# Nanobody design against a PepSY-like domain protein

The target was the beta-lactamase-inhibitor-like PepSY-like domain-containing protein from Bacteroidota.

Target sequence: MIVAFHLNHLINLKYLAMKKVLYLAVLLISLSATATTPPEISEKVIKAFNETFTEAENVSWQELDNSCQADFKVSEMRVRATYDNDGNLLKTTKYYGEKDLPSNIIAKLKIKYAGKQISGVTEIVTESDIAYHIVLKDEKNWYWVESTPYGSLTLTQKLKRGEPRASGF

Starting nanobody, numbered sequentially along the chain: EVQLQESGGGLVQAGGSLRLSCAASGRTDSTDTMGWFRQAPGKEREFVAEIRLSDGSTYYADSVKGRFTISRDNAKNTVYLQMNSLKPEDTAVYYCAAWDEWMRTFFYWGQGTQVTVSS

Predicted starting complex, target first:
């Protein structure tokens, strides 16, 4: 009587554990079945991309009306490459911190915007132009500064810093 | 990468209401936060309201809390600003803005819509 009771209790516990594992496996299968279809990117674009960005990691493609874009990483740098449908690279956009900003630009920022912190940099390269979009901050304000490669600085936007938020506003 | 088009501005008497709309197109998958700023003549552009598109959480400037409501329609890639109990101090050009989650220093701006509140 006592031995049969313990054996039956152990069997019920094992059975309950198996049901939980099966439920989790079914849930995981259901989640993977919701995956969306990837965008269709031409072979010309993929070939050009792979030849140009040999160290790209975590590549995510998006189709646009007359172009397509890859969002990816190179080391810690966030990159967006824009291609036309014929595989021509139209634009490269990079997001990085102060450490990767050209030193001549850093030097001019430290003079003109003394006491402000560099919060981040977006570099935009097209066929005809290179521009640096730099966000600075102090206790009261955010500052958007555009720089040429030679360090010609233009303040393009100034916003008062608000209350703490979840976003980058 | 993201294009924003505002609509719904106009002239209204104090105490009245307006509803602004902002339609987004382009790389809308790269933005999770959208919002509204405003700029009165001779003043700097100031924050009004924001909404996170993924979960609907909102945040407001103190000057508009309780009077303005931001909302979304993700199927239309559109955010709204319901402005109630309008005051002459609310007179400004209202700009829609979107935050690029990948290029985190980058706001996309609409062209703006004029709101004028007469006393």
């Amino acid at each position: 009587m006592i031995v049969a009771f313990h054996l039956n209790h152990l069997i019920n516990l094992k059975y309950l554990a198996m049901k939980k594992v099966l439920y989790l496996a079914v849930l995981l299968i259901s989640l993977s079945a919701t995956a969306t279809t990837p965008p269709e990117i031409s072979e010309k674009v993929i070939k050009a991309f792979n030849e140009t960005f040999t160290e790209a990691e975590n590549v995510s493609w998006q189709e646009l009306d007359n172009s397509c874009q890859a969002d990816f990483k190179v080391s810690e740098m966030r990159v967006r490459a824009t291609y036309d449908n014929d595989g021509n690279l139209l634009k490269t956009t990079k997001y990085y911190g102060e450490k990767d900003l050209p030193s001549n630009i850093i030097a001019k920022l430290k003079i003109k915007y003394a006491g402000k912190q560099i919060s981040g940099v977006t570099e935009i390269v097209t066929e005809s132009d290179i521009a640096y979009h730099i966000v600075l901050k102090d206790e009261k304000n955010w500052y958007w500064v555009e720089s040429t490669p030679y360090g010609s600085l233009t303040l393009t936007q100034k916003l008062k810093r608000g209350e703490p938020r979840a976003s980058g506003f | 990468e993201v294009q924003l088009q505002e609509s719904g501005g106009g002239l209204v008497q104090a105490g009245g209401s307006l509803r602004l709309s902002c339609a987004a197109s382009g790389r809308t998958d790269s933005t999770d936060t959208m919002g509204w700023f405003r700029q009165a003549p001779g003043k700097e552009r100031e924050f009004v309201a924001e909404i996170r598109l993924s979960d609907g959480s909102t945040y407001y400037a103190d000057s508009v809390k309780g009077r303005f409501t931001i909302s979304r329609d993700n199927a239309k890639n559109t955010v709204y600003l319901q402005m109630n109990s309008l005051k002459p101090e609310d007179t400004a050009v209202y700009y829609c803005a979107a935050w690029d989650e990948w290029m985190r220093t980058f706001f996309y701006w609409g062209q703006g819509t004029q709101v004028t509140v007469s006393s």

None of these binders was made or assayed, and all structures and effects on binding are predictions.

## CDR3 and the target's strands

T33I/W102E/F107I left the nanobody a far weaker predicted binder. Its T33, in CDR1, and F107, in CDR3, had touched target F169, and F107 also met W144. Binder W102 had lain across target D71, F72, K73 and R78 and hydrogen-bonded to the backbone of V79. The variant could not be placed reliably, so its contacts were unknown. Losing the broad indole was a plausible cost, although no swap was isolated. The starting design remained the incumbent, the best design so far.

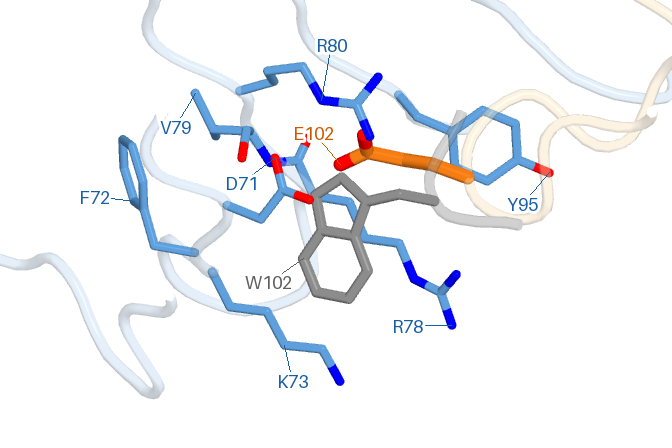
W102E near target D71, K73, R78 and V79, with the variant laid onto the earlier pose, the old side chain gray, the new one orange and target residues blue. Dashes in these pictures mark polar contacts in a single prediction; the description keeps to bonds found in a majority of the models.

Predicted binding to the target under F106S was roughly preserved. The CDR3 phenylalanine had rested on target T122 and I124, whereas serine found no lasting partner. The nanobody repositioned, and its framework E46 gained a salt bridge to target K160 as E1 lost one to K91. The ring thus seemed dispensable, but the incumbent stayed.

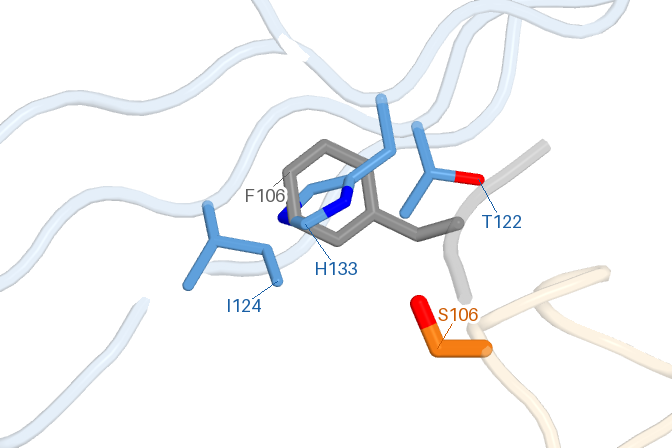
F106S beside target T122, I124 and H133.

Modelled binding with T105Y improved. In CDR3, threonine had touched target Y95 and G120 and hydrogen-bonded to T122. As the binder settled into a new position, tyrosine gave up that bond, kept Y95 and G120, reached S119 and V135, and formed a backbone hydrogen bond with W144. Its ring probably covered this partly hydrophobic patch more fully. The variant became the incumbent.

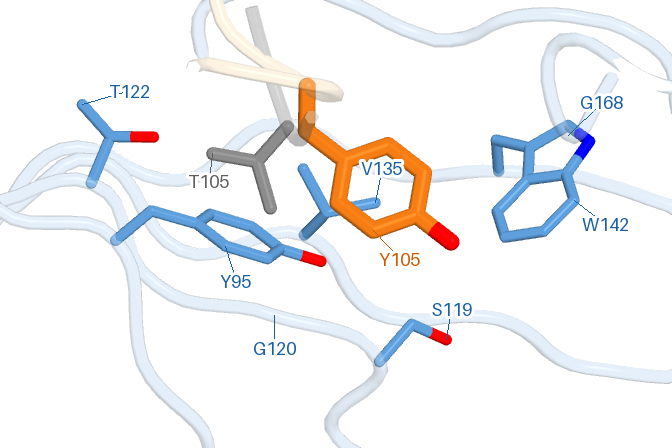
T105Y among target Y95, S119, G120, T122 and V135.

T33W/M103F/R104P made the nanobody a stronger predicted binder. In CDR1, T33 had lacked a stable partner in the incumbent, while tryptophan reached target A166 and S167. In CDR3, F103 kept methionine's contacts with target R80 and T93, exchanging R78 and V79 for K94 and Y95. P104 still touched target Y95 but removed a positive charge near target R78. Wider packing, less repulsion and a stiffer loop could each have helped, and all three swaps were carried forward.

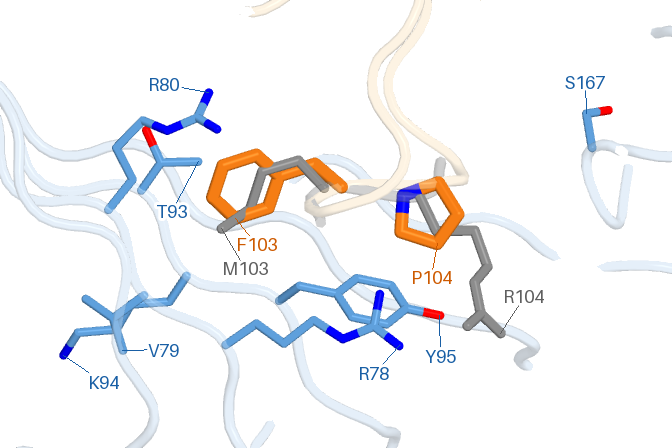
M103F and R104P near target R78, R80, T93, K94 and Y95.

Computed binding to the target under E101D/F106I/F107L, all in CDR3, was improved. D101 retained the backbone hydrogen bond to target R78. I106 kept target T122 but released I124 and H133, while L107 touched W144 as well as F169. Binder Y105 gained a hydrogen bond to target S119, and framework W109 gained one to Q157. The smaller side chains may have let their neighbors settle more closely. This variant became the incumbent.

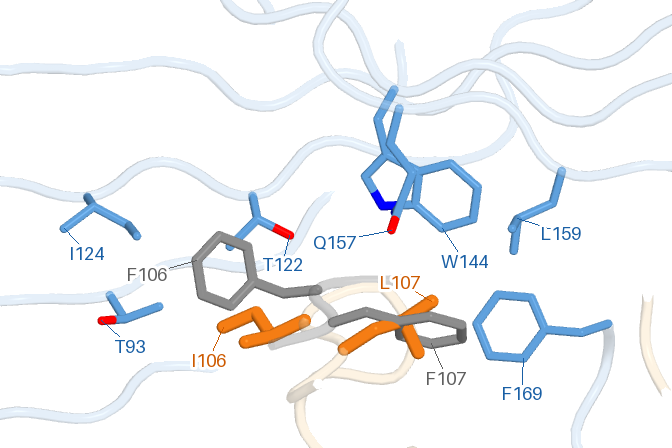
F106I and F107L with target T122, I124, W144 and F169.

Predicted binding with D100E/F103Y/L107F worsened. Within CDR3, E100 formed a salt bridge with target R80, which aspartate had only grazed. Y103 hydrogen-bonded to the backbone of target R80 and T93 but lost phenylalanine's contacts with R78 and K94. F107 kept target F169 and lost W144, and the hydrogen bonds to target S119 and Q157 disappeared. The new polar contacts apparently did not repay these losses, and the incumbent stood.

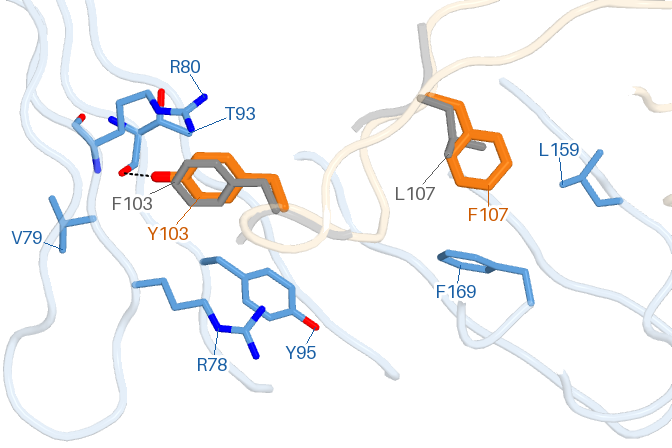
F103Y and L107F with target R78, R80, T93, Y95 and F169.

S30G/P104A/I106P left the nanobody a weaker binder in the prediction. CDR1 position 30, previously without a regular partner, only brushed target R80. In CDR3, A104 traded proline's contact with target Y95 for a backbone hydrogen bond to W144, and P106 lost T122. The binder moved, and its Y105 slid from target Y95 and S119 toward T122, I124 and H133. Relocating the proline may have reshaped the loop, and the variant was dropped.

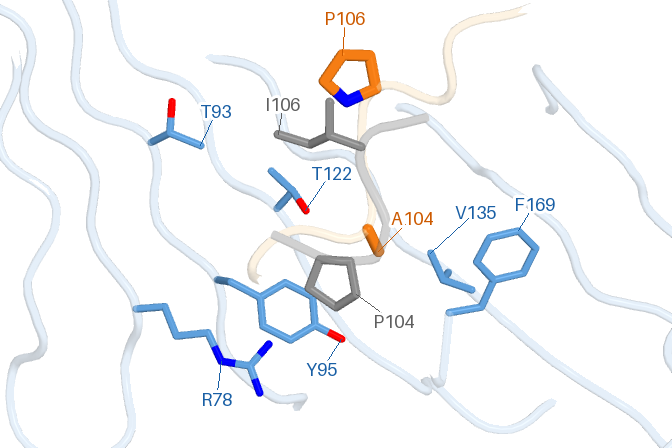
P104A and I106P near target Y95, T122 and V135.

## The target's C-terminal loop and neighboring strands

Predicted binding to the target under Y59I/D101W/I106S was severely impaired. In CDR2, I59 kept tyrosine's contact with target A166 and added R165. In CDR3, W101 retained the backbone bond to target R78, while S106 scarcely reached T122. The nanobody changed position, and its framework R45 and E46 lost their hold on target K160. Serine at 106 had been tolerated in the starting design, casting some suspicion on the other swaps, but the local contacts did not explain so large a loss. The incumbent was kept.

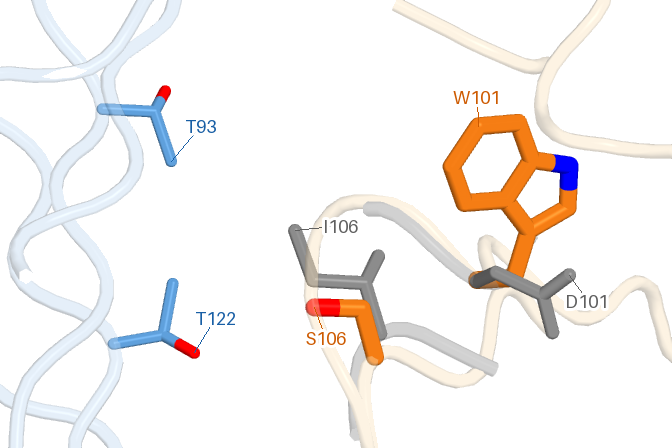
D101W and I106S, shown with target T93 and T122.

Computed binding with L107Y worsened. Leucine at this CDR3 position had touched target W144 and F169. Tyrosine kept F169 and hydrogen-bonded to R165, but lost W144. Binder W99 also parted from target F169, and binder Y105 lost target W142 and its bond to S119. This single swap suggested that a ring here disturbed neighboring contacts, as phenylalanine may have done earlier. Leucine stayed.

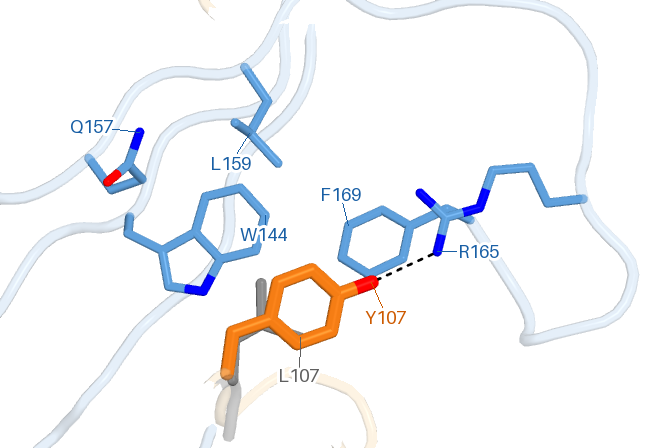
L107Y among target W144, R165 and F169.

Y105R made the nanobody a weaker predicted binder. In the middle of CDR3, arginine still lay against target Y95, V135 and W142, kept the backbone bond with W144, and added a hydrogen bond to the backbone of G168. However, it lost tyrosine's contacts with target S119, G120 and F169. A flexible, charged chain probably fitted this patch less well than a flat ring tipped with a hydroxyl. Tyrosine was retained.

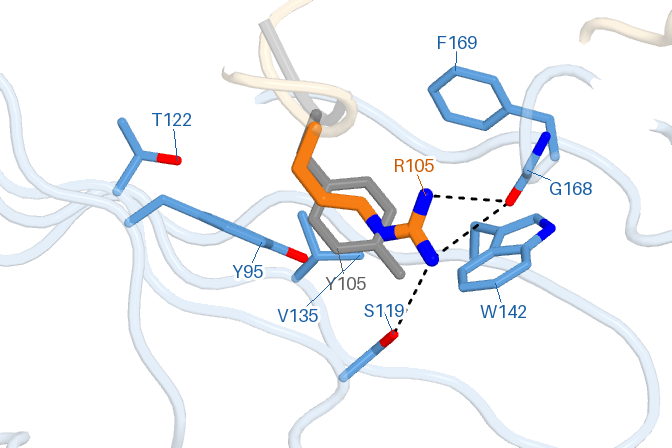
Y105R with target Y95, S119, V135, W142, G168 and F169.

Modelled binding to the target under F103V/Y105E/L107Y, all in CDR3, was greatly impaired. V103 reached only target T93, giving up R78, R80, K94 and Y95. E105 lost target S119 and W142 and brought a charge beside hydrophobic V135 and F169. Y107 touched both of leucine's partners this time, though binder W99 again lost target F169. Because L107Y alone had been less damaging, removing the rings at 103 and 105 probably added to the loss. The incumbent was unchanged.

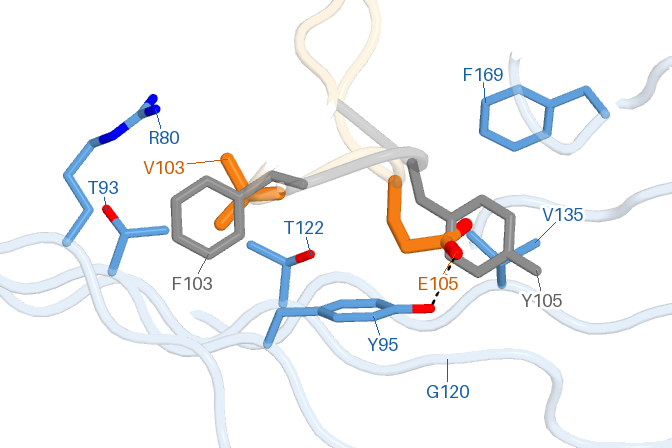
Y105E and F103V near target R80, T93, Y95, V135 and F169.

## The surfaces around target R165 and Y95

Predicted binding with E50W/P104W/I106N worsened sharply. In CDR2, E50 had made a salt bridge to target R165 and a hydrogen bond to S167, whereas tryptophan merely skimmed F169. In CDR3, W104 added target R78 to proline's Y95 contact, and N106 hydrogen-bonded to T122. The nanobody shifted, loosening its framework from target K158 and K160. Losing the charge pair was a likely contributor, and the variant was discarded.

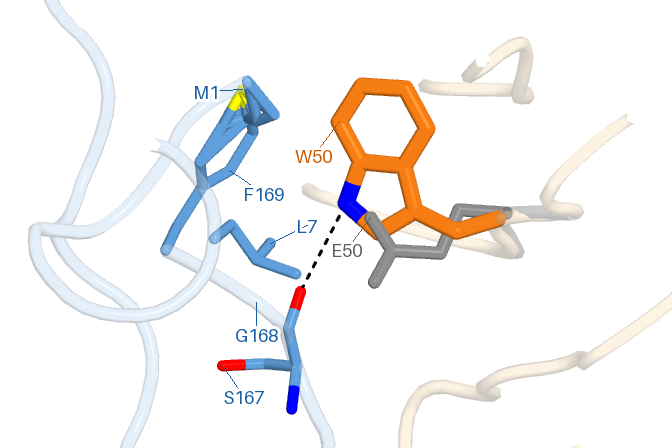
E50W near target S167, G168 and F169, with the old binder laid onto the new pose.

D29Y/F103Y/P104I left the nanobody a much weaker predicted binder. In CDR1, D29 had hardly met target Q62, and tyrosine leaned on L64 instead. In CDR3, Y103 kept only target R80 and Y95, while I104 left Y95 for a glancing contact with S167. In the altered pose, binder D101 and W102 lost their hydrogen bonds to target R78 and V79, respectively. CDR3 appeared to have been unseated, although no single swap could be blamed. The incumbent remained.

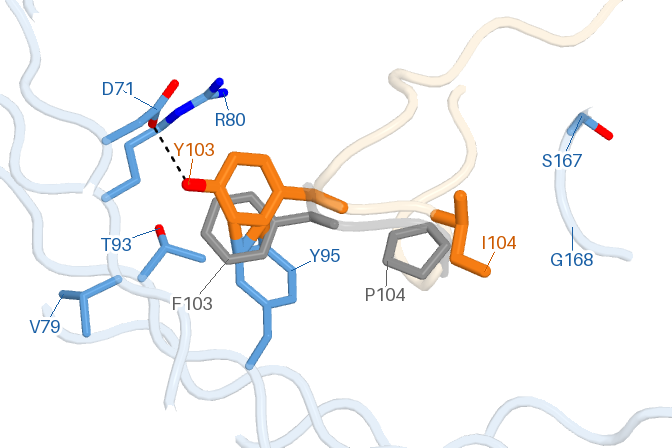
F103Y and P104I with target R80, T93, Y95 and S167.

Computed binding to the target under E50Q/P104G/I106Y was heavily impaired. CDR2 Q50 still touched target R165, but without the salt bridge or the bond to S167. In CDR3, G104 lost target Y95 and only brushed F169, while Y106 left T122 for A166. The binder moved, and framework contacts with target K160 were lost. Neutralizing position 50 and loosening the loop with glycine were both plausible causes. None of the swaps was kept.

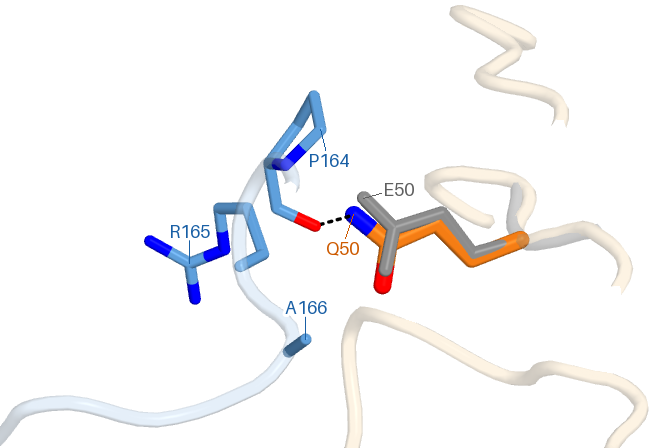
E50Q beside target P164, R165 and A166, with the old binder laid onto the new pose.

Predicted binding with Y59N/W102T/Y105F worsened greatly. CDR2 N59 touched target R165 in place of A166. In CDR3, T102 gave up tryptophan's broad contact and hydrogen bonds, retaining only a faint touch on target R78. F105 held just target Y95 and G120, and lacked the hydroxyl needed to bond with S119. Weakening both aromatic anchors together probably explained much of the loss, and the incumbent stood.

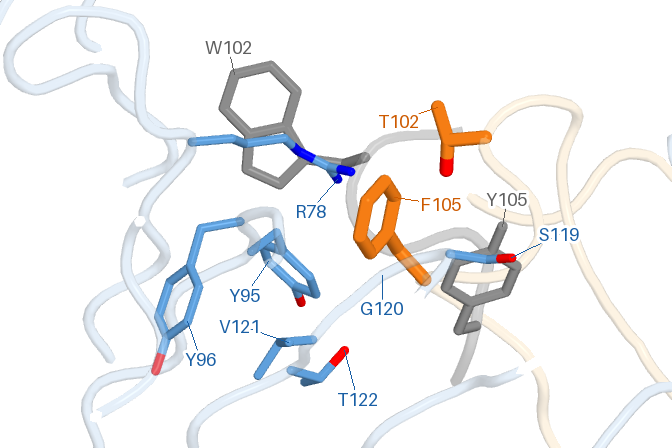
Y105F and W102T with target R78, Y95, S119 and G120.

## The assembled interface

The best design carried T33W/E101D/M103F/R104P/T105Y/F106I/F107L. It had a confidently modelled interface and was predicted to bind far better than the starting nanobody.

Final sequence: EVQLQESGGGLVQAGGSLRLSCAASGRTDSTDWMGWFRQAPGKEREFVAEIRLSDGSTYYADSVKGRFTISRDNAKNTVYLQMNSLKPEDTAVYYCAAWDDWFPYILYWGQGTQVTVSS

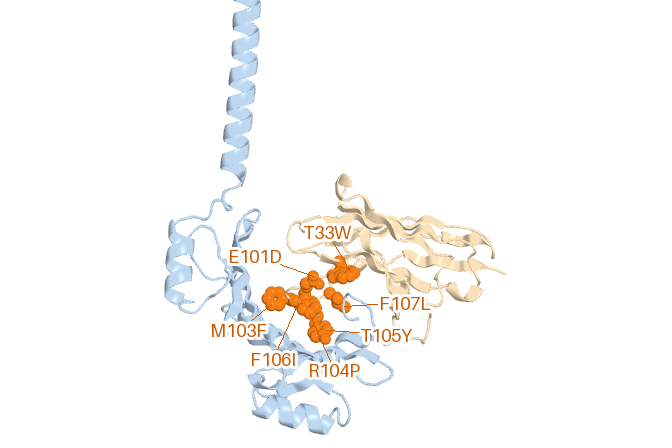
The whole final complex, with the target pale blue, the binder pale orange and side chains that differ from the start as orange spheres.

The predictions favored an aromatic CDR3 spread across the target's strands. Single swaps gave the clearest evidence: tyrosine at binder position 105, among target Y95, S119, V135 and W142, outperformed threonine and arginine, and leucine at 107, against target W144 and F169, outperformed tyrosine.

Combined swaps suggested keeping binder W102 across target D71 to K73 and R78, F103 against target R80 and T93 to Y95, and the rigid, uncharged P104 beside target Y95. Along the target's C-terminal stretch, the favored design set binder W33 against A166 and S167, paired binder E50 with R165, and paired framework E44 and E46 with K158 and K160. Binder position 106 did not need a ring.

The predictions argued against a charge at 105 or a ring at 107 and, less directly, against shrinking 102 or 103, replacing P104 or neutralizing E50. They did not reward a new hydrogen bond or salt bridge that came at the expense of the surrounding packing.